The binder covers a face of β-strands on its target, a DUF1735 domain-containing protein, along with neighboring loops that carry phenylalanines. It is a 72-residue minibinder whose fourth strand lies against this surface, making both backbone hydrogen bonds and side-chain contacts.

Target sequence: MKQIHFLSGLVLLISITLSCSKDNDSSQACSNFPVLSQSITLNGTSTKLSIAQLILTSEAGEDEYNMSISTVSSDCNKQTTFSLNINLPSGTKLNGTYPITDFFLADFQEFSGNYLTQVISPTSQNIVELDSGTIKVVDKGSKLYNFDLSAVLAGTGERVTLKGDVQF

Starting binder: MLKINIDIYYGDRKAKVVSVDVDEREKEKDGKKIYGYQFQIQFIDENGFLRSIIVLLKRYEPKPISISITIK

In silico complex, binder last:
């Protein structure tokens, strides 16, 4: 349990005197939060996966990969999700290095996607498109993929990375 | 009119979907229409956490969309 409080003079005093907790804990703070046993490197930091979802649809000579990869911070207060889409010609394996392009403009063999950051307390979220970058994907078989993603976020121009194995 | 069905499960137990926001656009390429959909899905998990996921889909016909997600 964490208690952090905002401040005017009287409110500050109340907040400080009422908020004693020790927190040892990221694993205990997460005891009810669903995590997968796998970890991945997000922005240079090892973090736990919480969602790994692949939707593969074949239509009109195309294979559409829709991938959602969610991570959770060690205290489970922050979730980061990559939502990725790529269309390949039917029968083409998802394996190689692909550019990142705007979702509505992306052509075959171009990734597009979004970067979602969600904070639980205090509640906030932010969704931005991946503006540019690359994703290297190695198909390791049985829906196991290695990702090496480096992207620039739309608007702010922040660089983000995701590296490691994802079992779908 | 686009018909959407979204189910989210914890194992075999259904989560409560709180909201679905859909951004829909179309693009024309080589005389074919391509329909793009961005779904932002918010749901309450079994332990009461508000969670969000984004699904990006392309279609060549405006037909019903069914999304099923299982969280462990």
């Amino acid at each position: 349990m964490k208690q952090i409080h905002f401040l005017s003079g009287l409110v500050l005093l109340i907040s400080i005197t009422l908020s004693c907790s020790k927190d040892n804990d990221s694993s205990q703070a997460c005891s009810n939060f669903p995590v997968l046993s796998q970890s991945i490197t997000l922005n240079g930091t090892s973090t736990k996966l919480s969602i790994a979802q692949l939707i593969l649809t074949s239509e009109a000579g195309e294979d559409e990969y829709n991938m959602s990869i969610s991570t959770v911070s060690s205290d489970c207060n922050k979730q980061t999700t990559f939502s990725l889409n790529i269309n390949l010609p039917s029968g083409t394996k998802l394996n190689g290095t692909y550019p990142i392009t705007d979702f509505f403009l992306a052509d075959f063999q171009e990734f597009s996607g979004n970067y979602l950051t969600q904070v639980i307390s205090p509640t906030s979220q932010n969704i931005v498109e991946l503006d540019s970058g690359t994703i290297k994907v190695v198909d390791k078989g049985s829906k196991l993929y290695n990702f090496d993603l480096s992207a620039v976020l739309a608007g702010t121009g922040e660089r983000v990375t995701l590296k490691g194995d994802v079992q779908f | 009119m686009l018909k959407i069905n979204i189910d989210i499960y914890y194992g075999d137990r259904k989560a409560k979907v709180v909201s679905v926001d859909v951004d829909e656009r179309e693009k024309e390429k080589d005389g074919k229409k391509i329909y793009g959909y961005q779904f932002q899905i918010q749901f309450i998990d079994e332990n009461g956490f508000l969670r969000s996921i984004i699904v990006l889909l392309k279609r060549y016909e405006p037909k019903p969309i069914s999304i099923s997600i299982t969280i462990k």

All structures and effects on binding described here are computed, not measured. Each trial mutates the parent, the best design so far, and a variant that scores above it becomes the next parent. Mutations always refer to the binder.

## Trial 1: I53P+R59Q

I53P+R59Q scores below the starting design. In the parent, binder I53 rests against target S68, and binder R59 forms a salt bridge with target E64. The variant cannot be placed reliably on the target. Proline may disrupt the fourth strand and glutamine lacks the charge for the salt bridge, so either could be responsible.

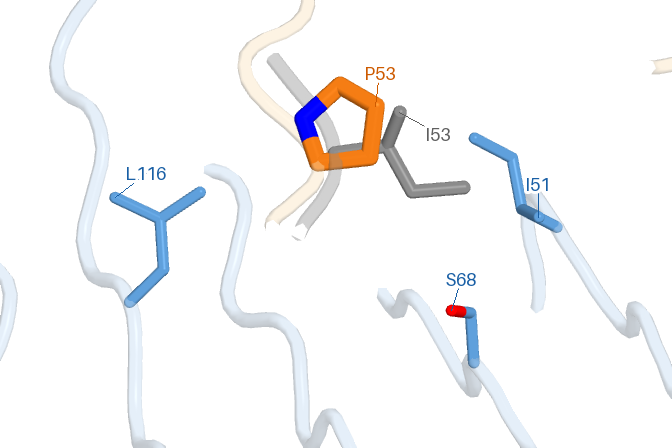
I53P overlaid on the parent's pose near target I51, S68 and L116, with the old side chain gray, the new one orange and target residues blue. Each close-up shows one of several predicted models, with close polar atoms joined by dashes; the text follows the consensus of the predictions, so the two can differ.

## Trial 2: T70E+I71F

The calculation favors T70E+I71F, and both mutations are kept. In the binder's fifth strand, T70 and I71 only graze target Q53 and I51, respectively. Now E70 makes a backbone hydrogen bond to target Q53, and F71 packs against the same residue. The strand's end appears better seated, though neither mutation can be credited alone.

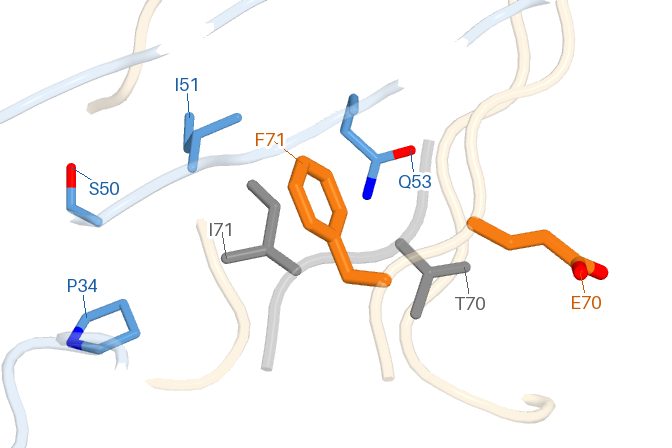
T70E+I71F beside target P34, S50, I51 and Q53.

## Trial 3: N47E+I54L

N47E+I54L is disfavored relative to the parent. Binder loop residue 47 loses its hydrogen bond to the backbone of target N32. L54 still packs against target S83, L116 and I127 but lacks the backbone bond to S83. Binder F49 and I69 also lose their packing, which suggests a loosening that spreads beyond the mutated sites.

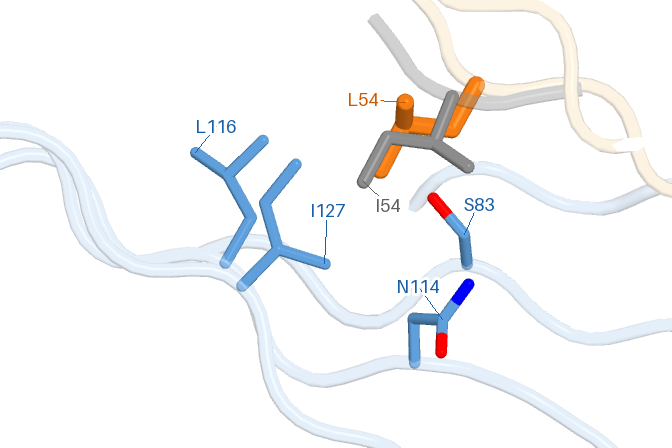
I54L among target S83, N114, L116 and I127.

## Trial 4: L56M

L56M scores above the parent and replaces it. This fourth-strand position keeps its backbone bonds to target N66 and N85 and its packing with N85, F103 and G113, while methionine also reaches S83 and S112. Its longer, flexible side chain probably fills the site better. Elsewhere, binder K27 and Q38 gain contact with target L105 and F103, respectively, while binder I54 leaves target L116.

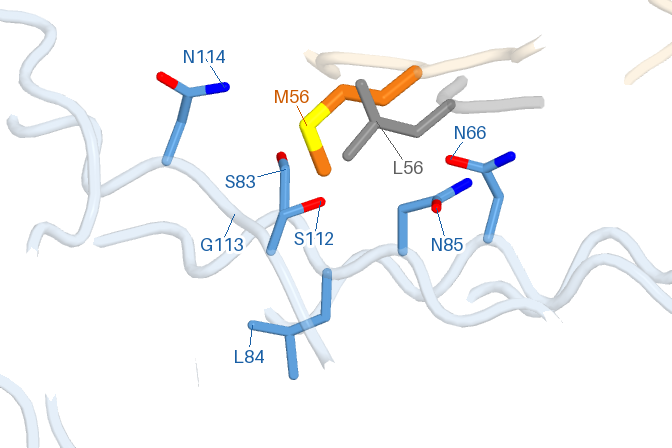
L56M with target N66, S83, N85, S112 and G113.

## Trial 5: V55S

V55S scores far below the parent. The binder's fourth-strand valine lies against target I55, whereas the serine variant has no dependable predicted placement. Valine is nonpolar and well suited to β-strands, so a small polar replacement plausibly costs both packing and strand stability.

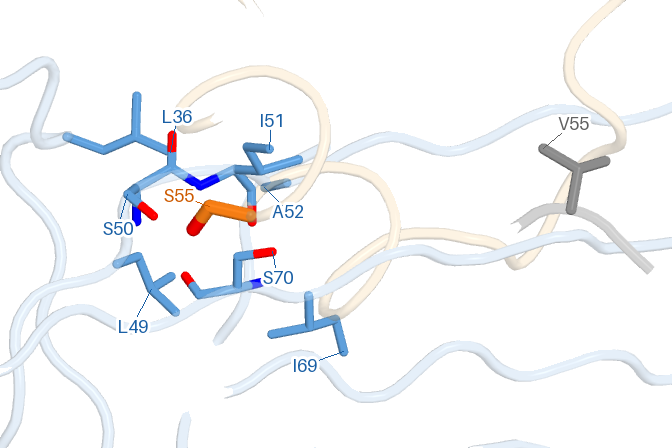
V55S superimposed on the parent's pose, with target L49, S50, I51 and A52.

## Trial 6: K27R+Q40H

K27R+Q40H is favored by the calculation and carried forward. In the binder's second strand, K27 hydrogen-bonds to the backbone of target F104. R27 extends this to L105 and A106 and forms a salt bridge with target D107, as suits arginine's broad, charged group of hydrogen-bond donors. In the third strand, H40 stays against target I127 but gives up the bond to Q125, which binder S52 now makes.

Binder K29 and K63 lose polar contacts with target L105 and E59, respectively. Arginine's hold on the loop may explain the net gain, but the mutations are not tested separately here.

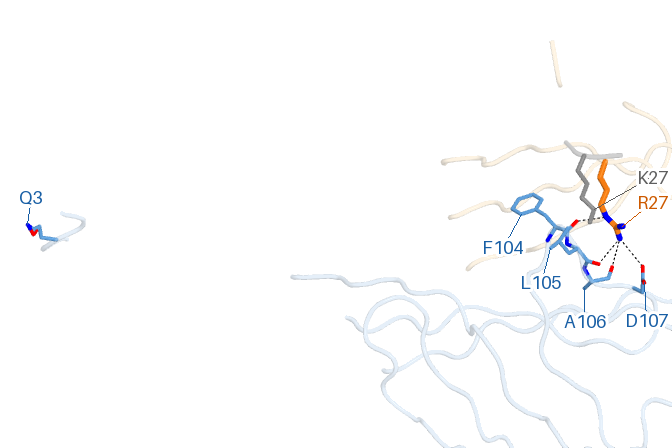
K27R at the target loop containing F104, L105, A106 and D107.

## Trial 7: S66K+S68K

With S66K+S68K, the design scores above the parent, and both lysines stay. Neither fifth-strand serine has a lasting target contact. K66 has none either, and K68 only brushes target I55. Binder R27 gains packing against target F104, but the contacts offer no clear explanation for the improvement.

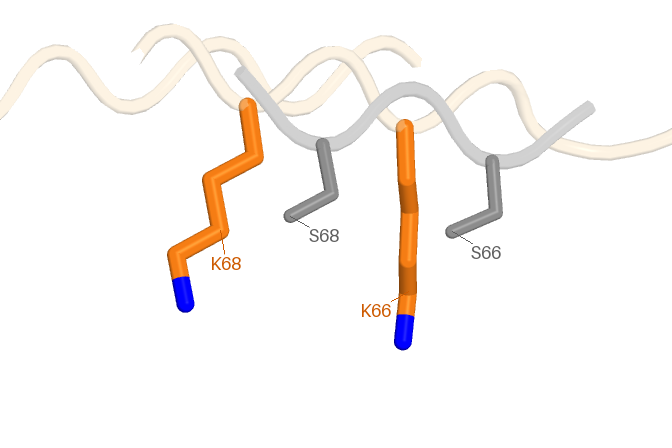
S66K+S68K, with no target residue near enough to show.

## Trial 8: V20I+H40Q

The calculation disfavors V20I+H40Q. Binder position 20, in the second strand, makes no persistent target contact with either side chain. The restored Q40 packs against target I127 as histidine does, without recovering its earlier bond to Q125. These contacts leave the decline unexplained.

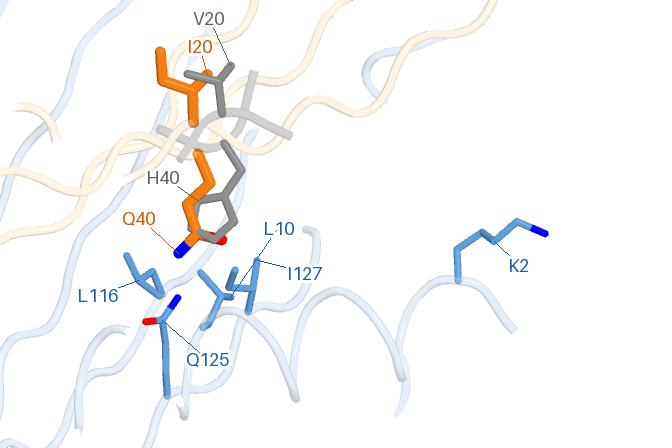
V20I+H40Q with target K2, L10, L116, Q125 and I127.

## Trial 9: V20I+F39M

V20I+F39M scores about level with the parent and is not retained. Neither binder position engages the target steadily, before or after. Since V20I appears tolerated here, H40Q is the likelier cause of the decline in trial 8, although F39M could be masking a cost.

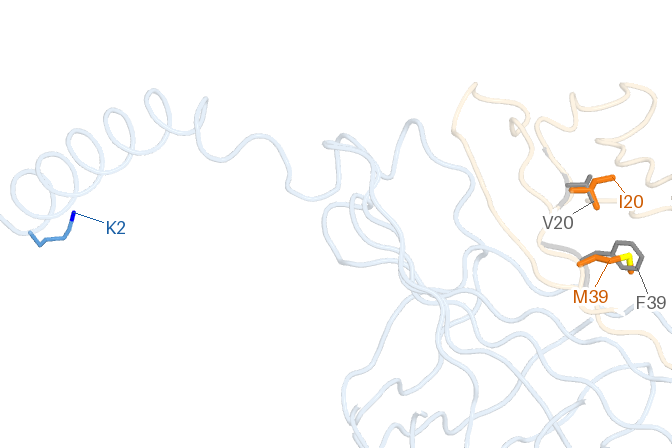
V20I+F39M with target K2.

## Trial 10: R51F+S52P

R51F+S52P is strongly disfavored. Binder R51 packs against target F33 and I51 and hydrogen-bonds to S50 and Q79, whereas F51 merely skims target I51 and Q118. P52 trades serine's bond to target Q125 for packing against L116 and Q125. The binder shifts, and its I54 loses the backbone bond to target S83. Lost polar contacts and distortion of the fourth strand by proline may both contribute.

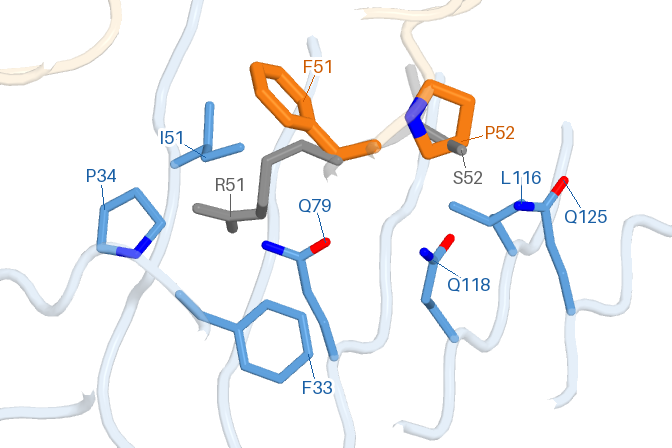
R51F+S52P near target F33, I51, Q79, L116, Q118 and Q125.

## Trial 11: I67L

I67L makes essentially no difference, so the parent stands. The fifth-strand isoleucine touches target I55 only lightly, and leucine has no consistent contact. So marginal an interaction probably contributes little.

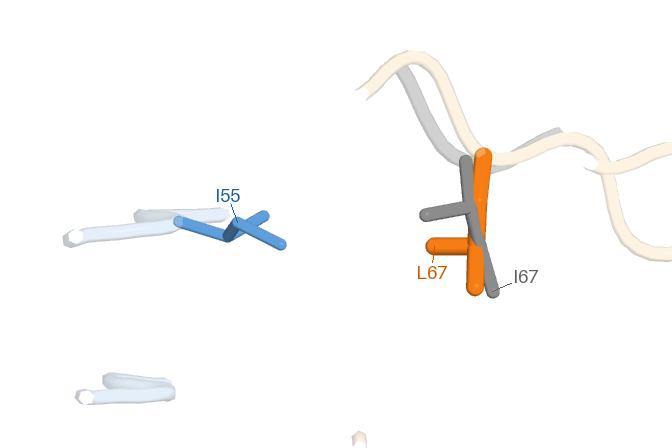
I67L beside target I55.

## Trial 12: Q42H+E70G

Q42H+E70G scores below the parent. Binder position 42 still grazes target Q125, and G70 keeps the backbone bond to target Q53, so the contacts do not account for the result. Glycine's flexibility may destabilize the fifth strand, but a cost from H42 is also possible.

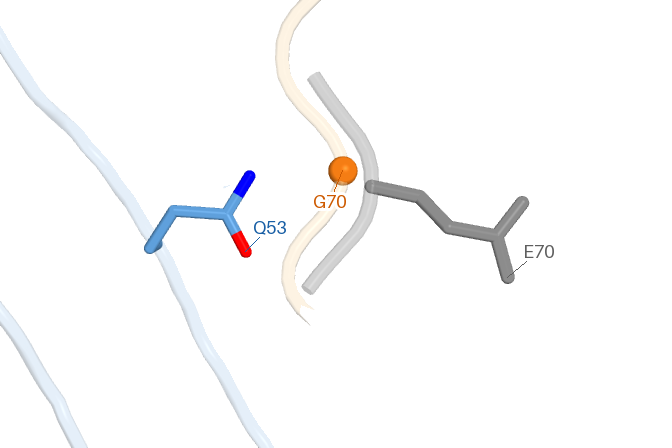
E70G next to target Q53.

## Trial 13: S52D+F71Y

The pair S52D+F71Y is disfavored by the calculation. D52 exchanges serine's hydrogen bond to target Q125 for a bond to Q118 and packing against L116. Y71 keeps contact with target I51 but loses Q53. Binder I54 also loses its backbone bond to target S83, and the new contacts apparently fail to compensate.

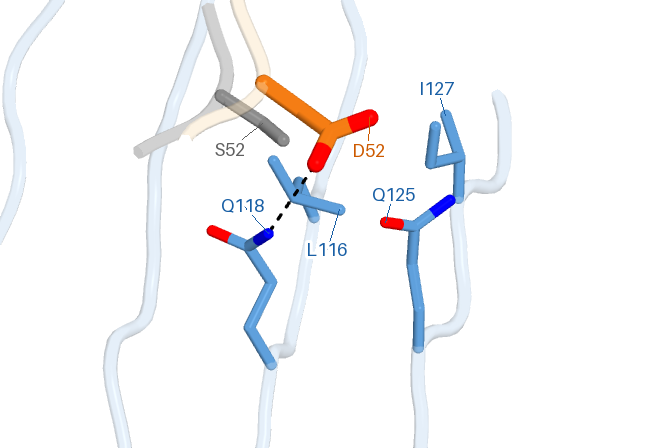
S52D among target L116, Q118, Q125 and I127.

## Trial 14: R59K+E70N

The R59K+E70N variant scores below the parent. Lysine preserves the charge at binder position 59, but its salt bridge goes to target E59 instead of E64. N70 loses the backbone bond to target Q53 and retains only a slight contact. Either change could matter, and even a conservative substitution can switch partners.

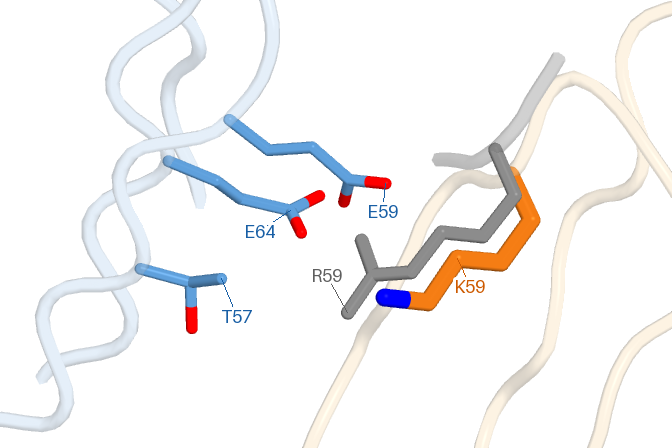
R59K with target T57, E59 and E64.

## Trial 15: R51V

On its own, R51V is disfavored. Valine keeps the packing against target I51 but loses F33 and the hydrogen bonds to S50 and Q79. Binder H40 also parts from target I127. This suggests that arginine's reach and polar tip serve the site better than a short hydrophobic group.

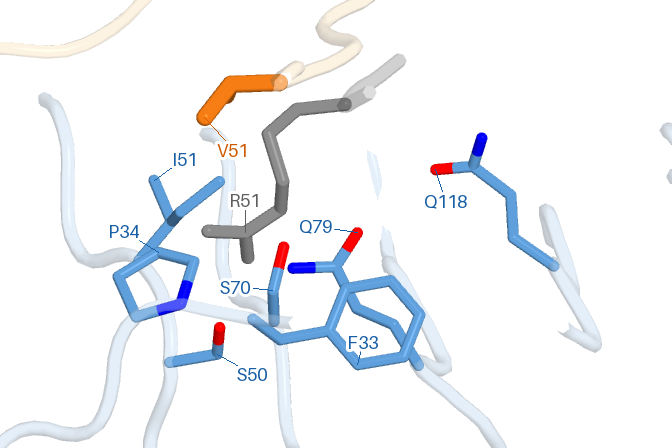
R51V near target F33, S50, I51 and Q79.

## Trial 16: M56L+R59S

M56L+R59S scores far below the parent. L56 retains the backbone bonds but loses packing against target S83, L84 and G113. S59 forfeits the salt bridge to target E64, and the binder moves on the surface. Trial 4 points to a cost from restoring leucine, and the missing charge probably adds to it.

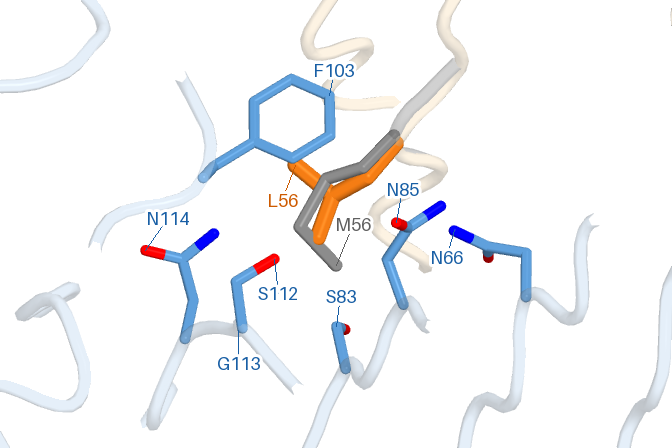
M56L with target N66, S83, N85, F103 and G113.

## Trial 17: G36A+L50Y

The calculation disfavors G36A+L50Y. In the binder's third strand, A36 turns a glancing contact with target F103 and F104 into packing. In the fourth, Y50 makes a backbone bond to target Q118, where leucine only skims Q79 and Q118. The added contacts do not explain the decline.

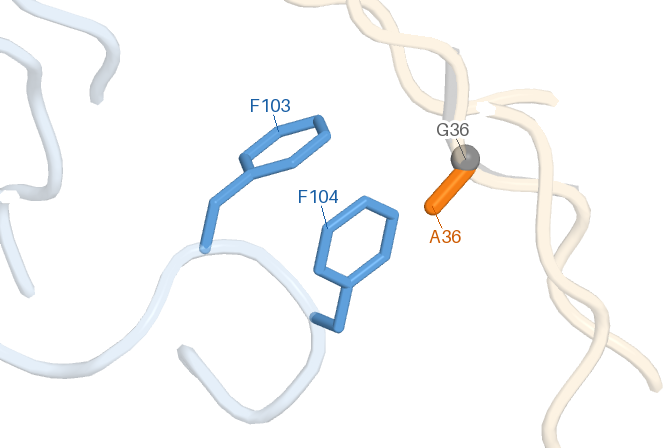
G36A against target F103 and F104.

## Trial 18: E46K

E46K scores about the same as the parent and is not adopted. This binder loop position has no stable target contact with either charge, which probably explains its tolerance. Binder S52 gains a backbone bond to target Q118 without evident benefit.

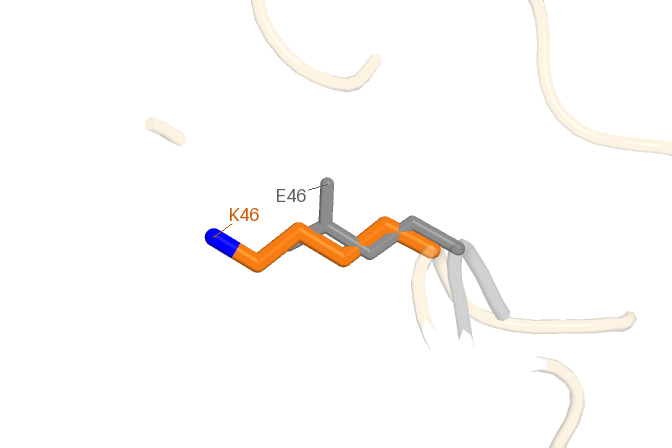
E46K, with no target residue close enough to appear.

## What the target wants from a binder

The best design is that of trial 7, which carries K27R+Q40H+L56M+S66K+S68K+T70E+I71F. It scores far above the start, and its interface is predicted with confidence.

Final binder: MLKINIDIYYGDRKAKVVSVDVDEREREKDGKKIYGYQFHIQFIDENGFLRSIIVMLKRYEPKPIKIKIEFK

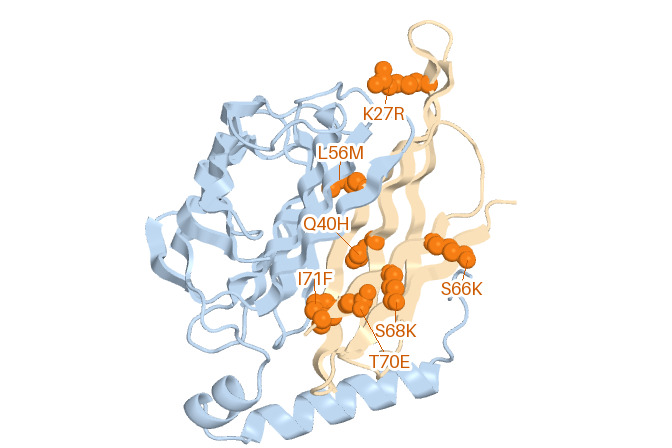
The final complex, with the target pale blue, the binder pale orange and side chains that differ from the start as orange spheres.

The predictions favor a binder whose fourth strand keeps backbone hydrogen bonds from positions 54, 56 and 58 to target S83, N66, N85 and E64. Single mutations give the clearest preferences along this strand: long, hydrogen-bonding arginine over valine at 51, nonpolar valine over serine at 55, and flexible methionine over leucine at 56.

Paired mutations give more tentative guidance. They support arginine at binder position 27 for the target loop around F104, histidine at 40 against target I127, serine at 52 for target Q125, and arginine at 59 opposite target E64. In the fifth strand, they favor E70 and F71 beside target Q53, as well as lysines at 66 and 68, whose role is unclear.

The same predictions argue against shortening the side chains at binder positions 51 and 55 and, less directly, against proline in the fourth strand, glycine at 70 or replacing R59. Added contacts alone do not ensure better predicted binding, especially when they come at the expense of existing backbone bonds.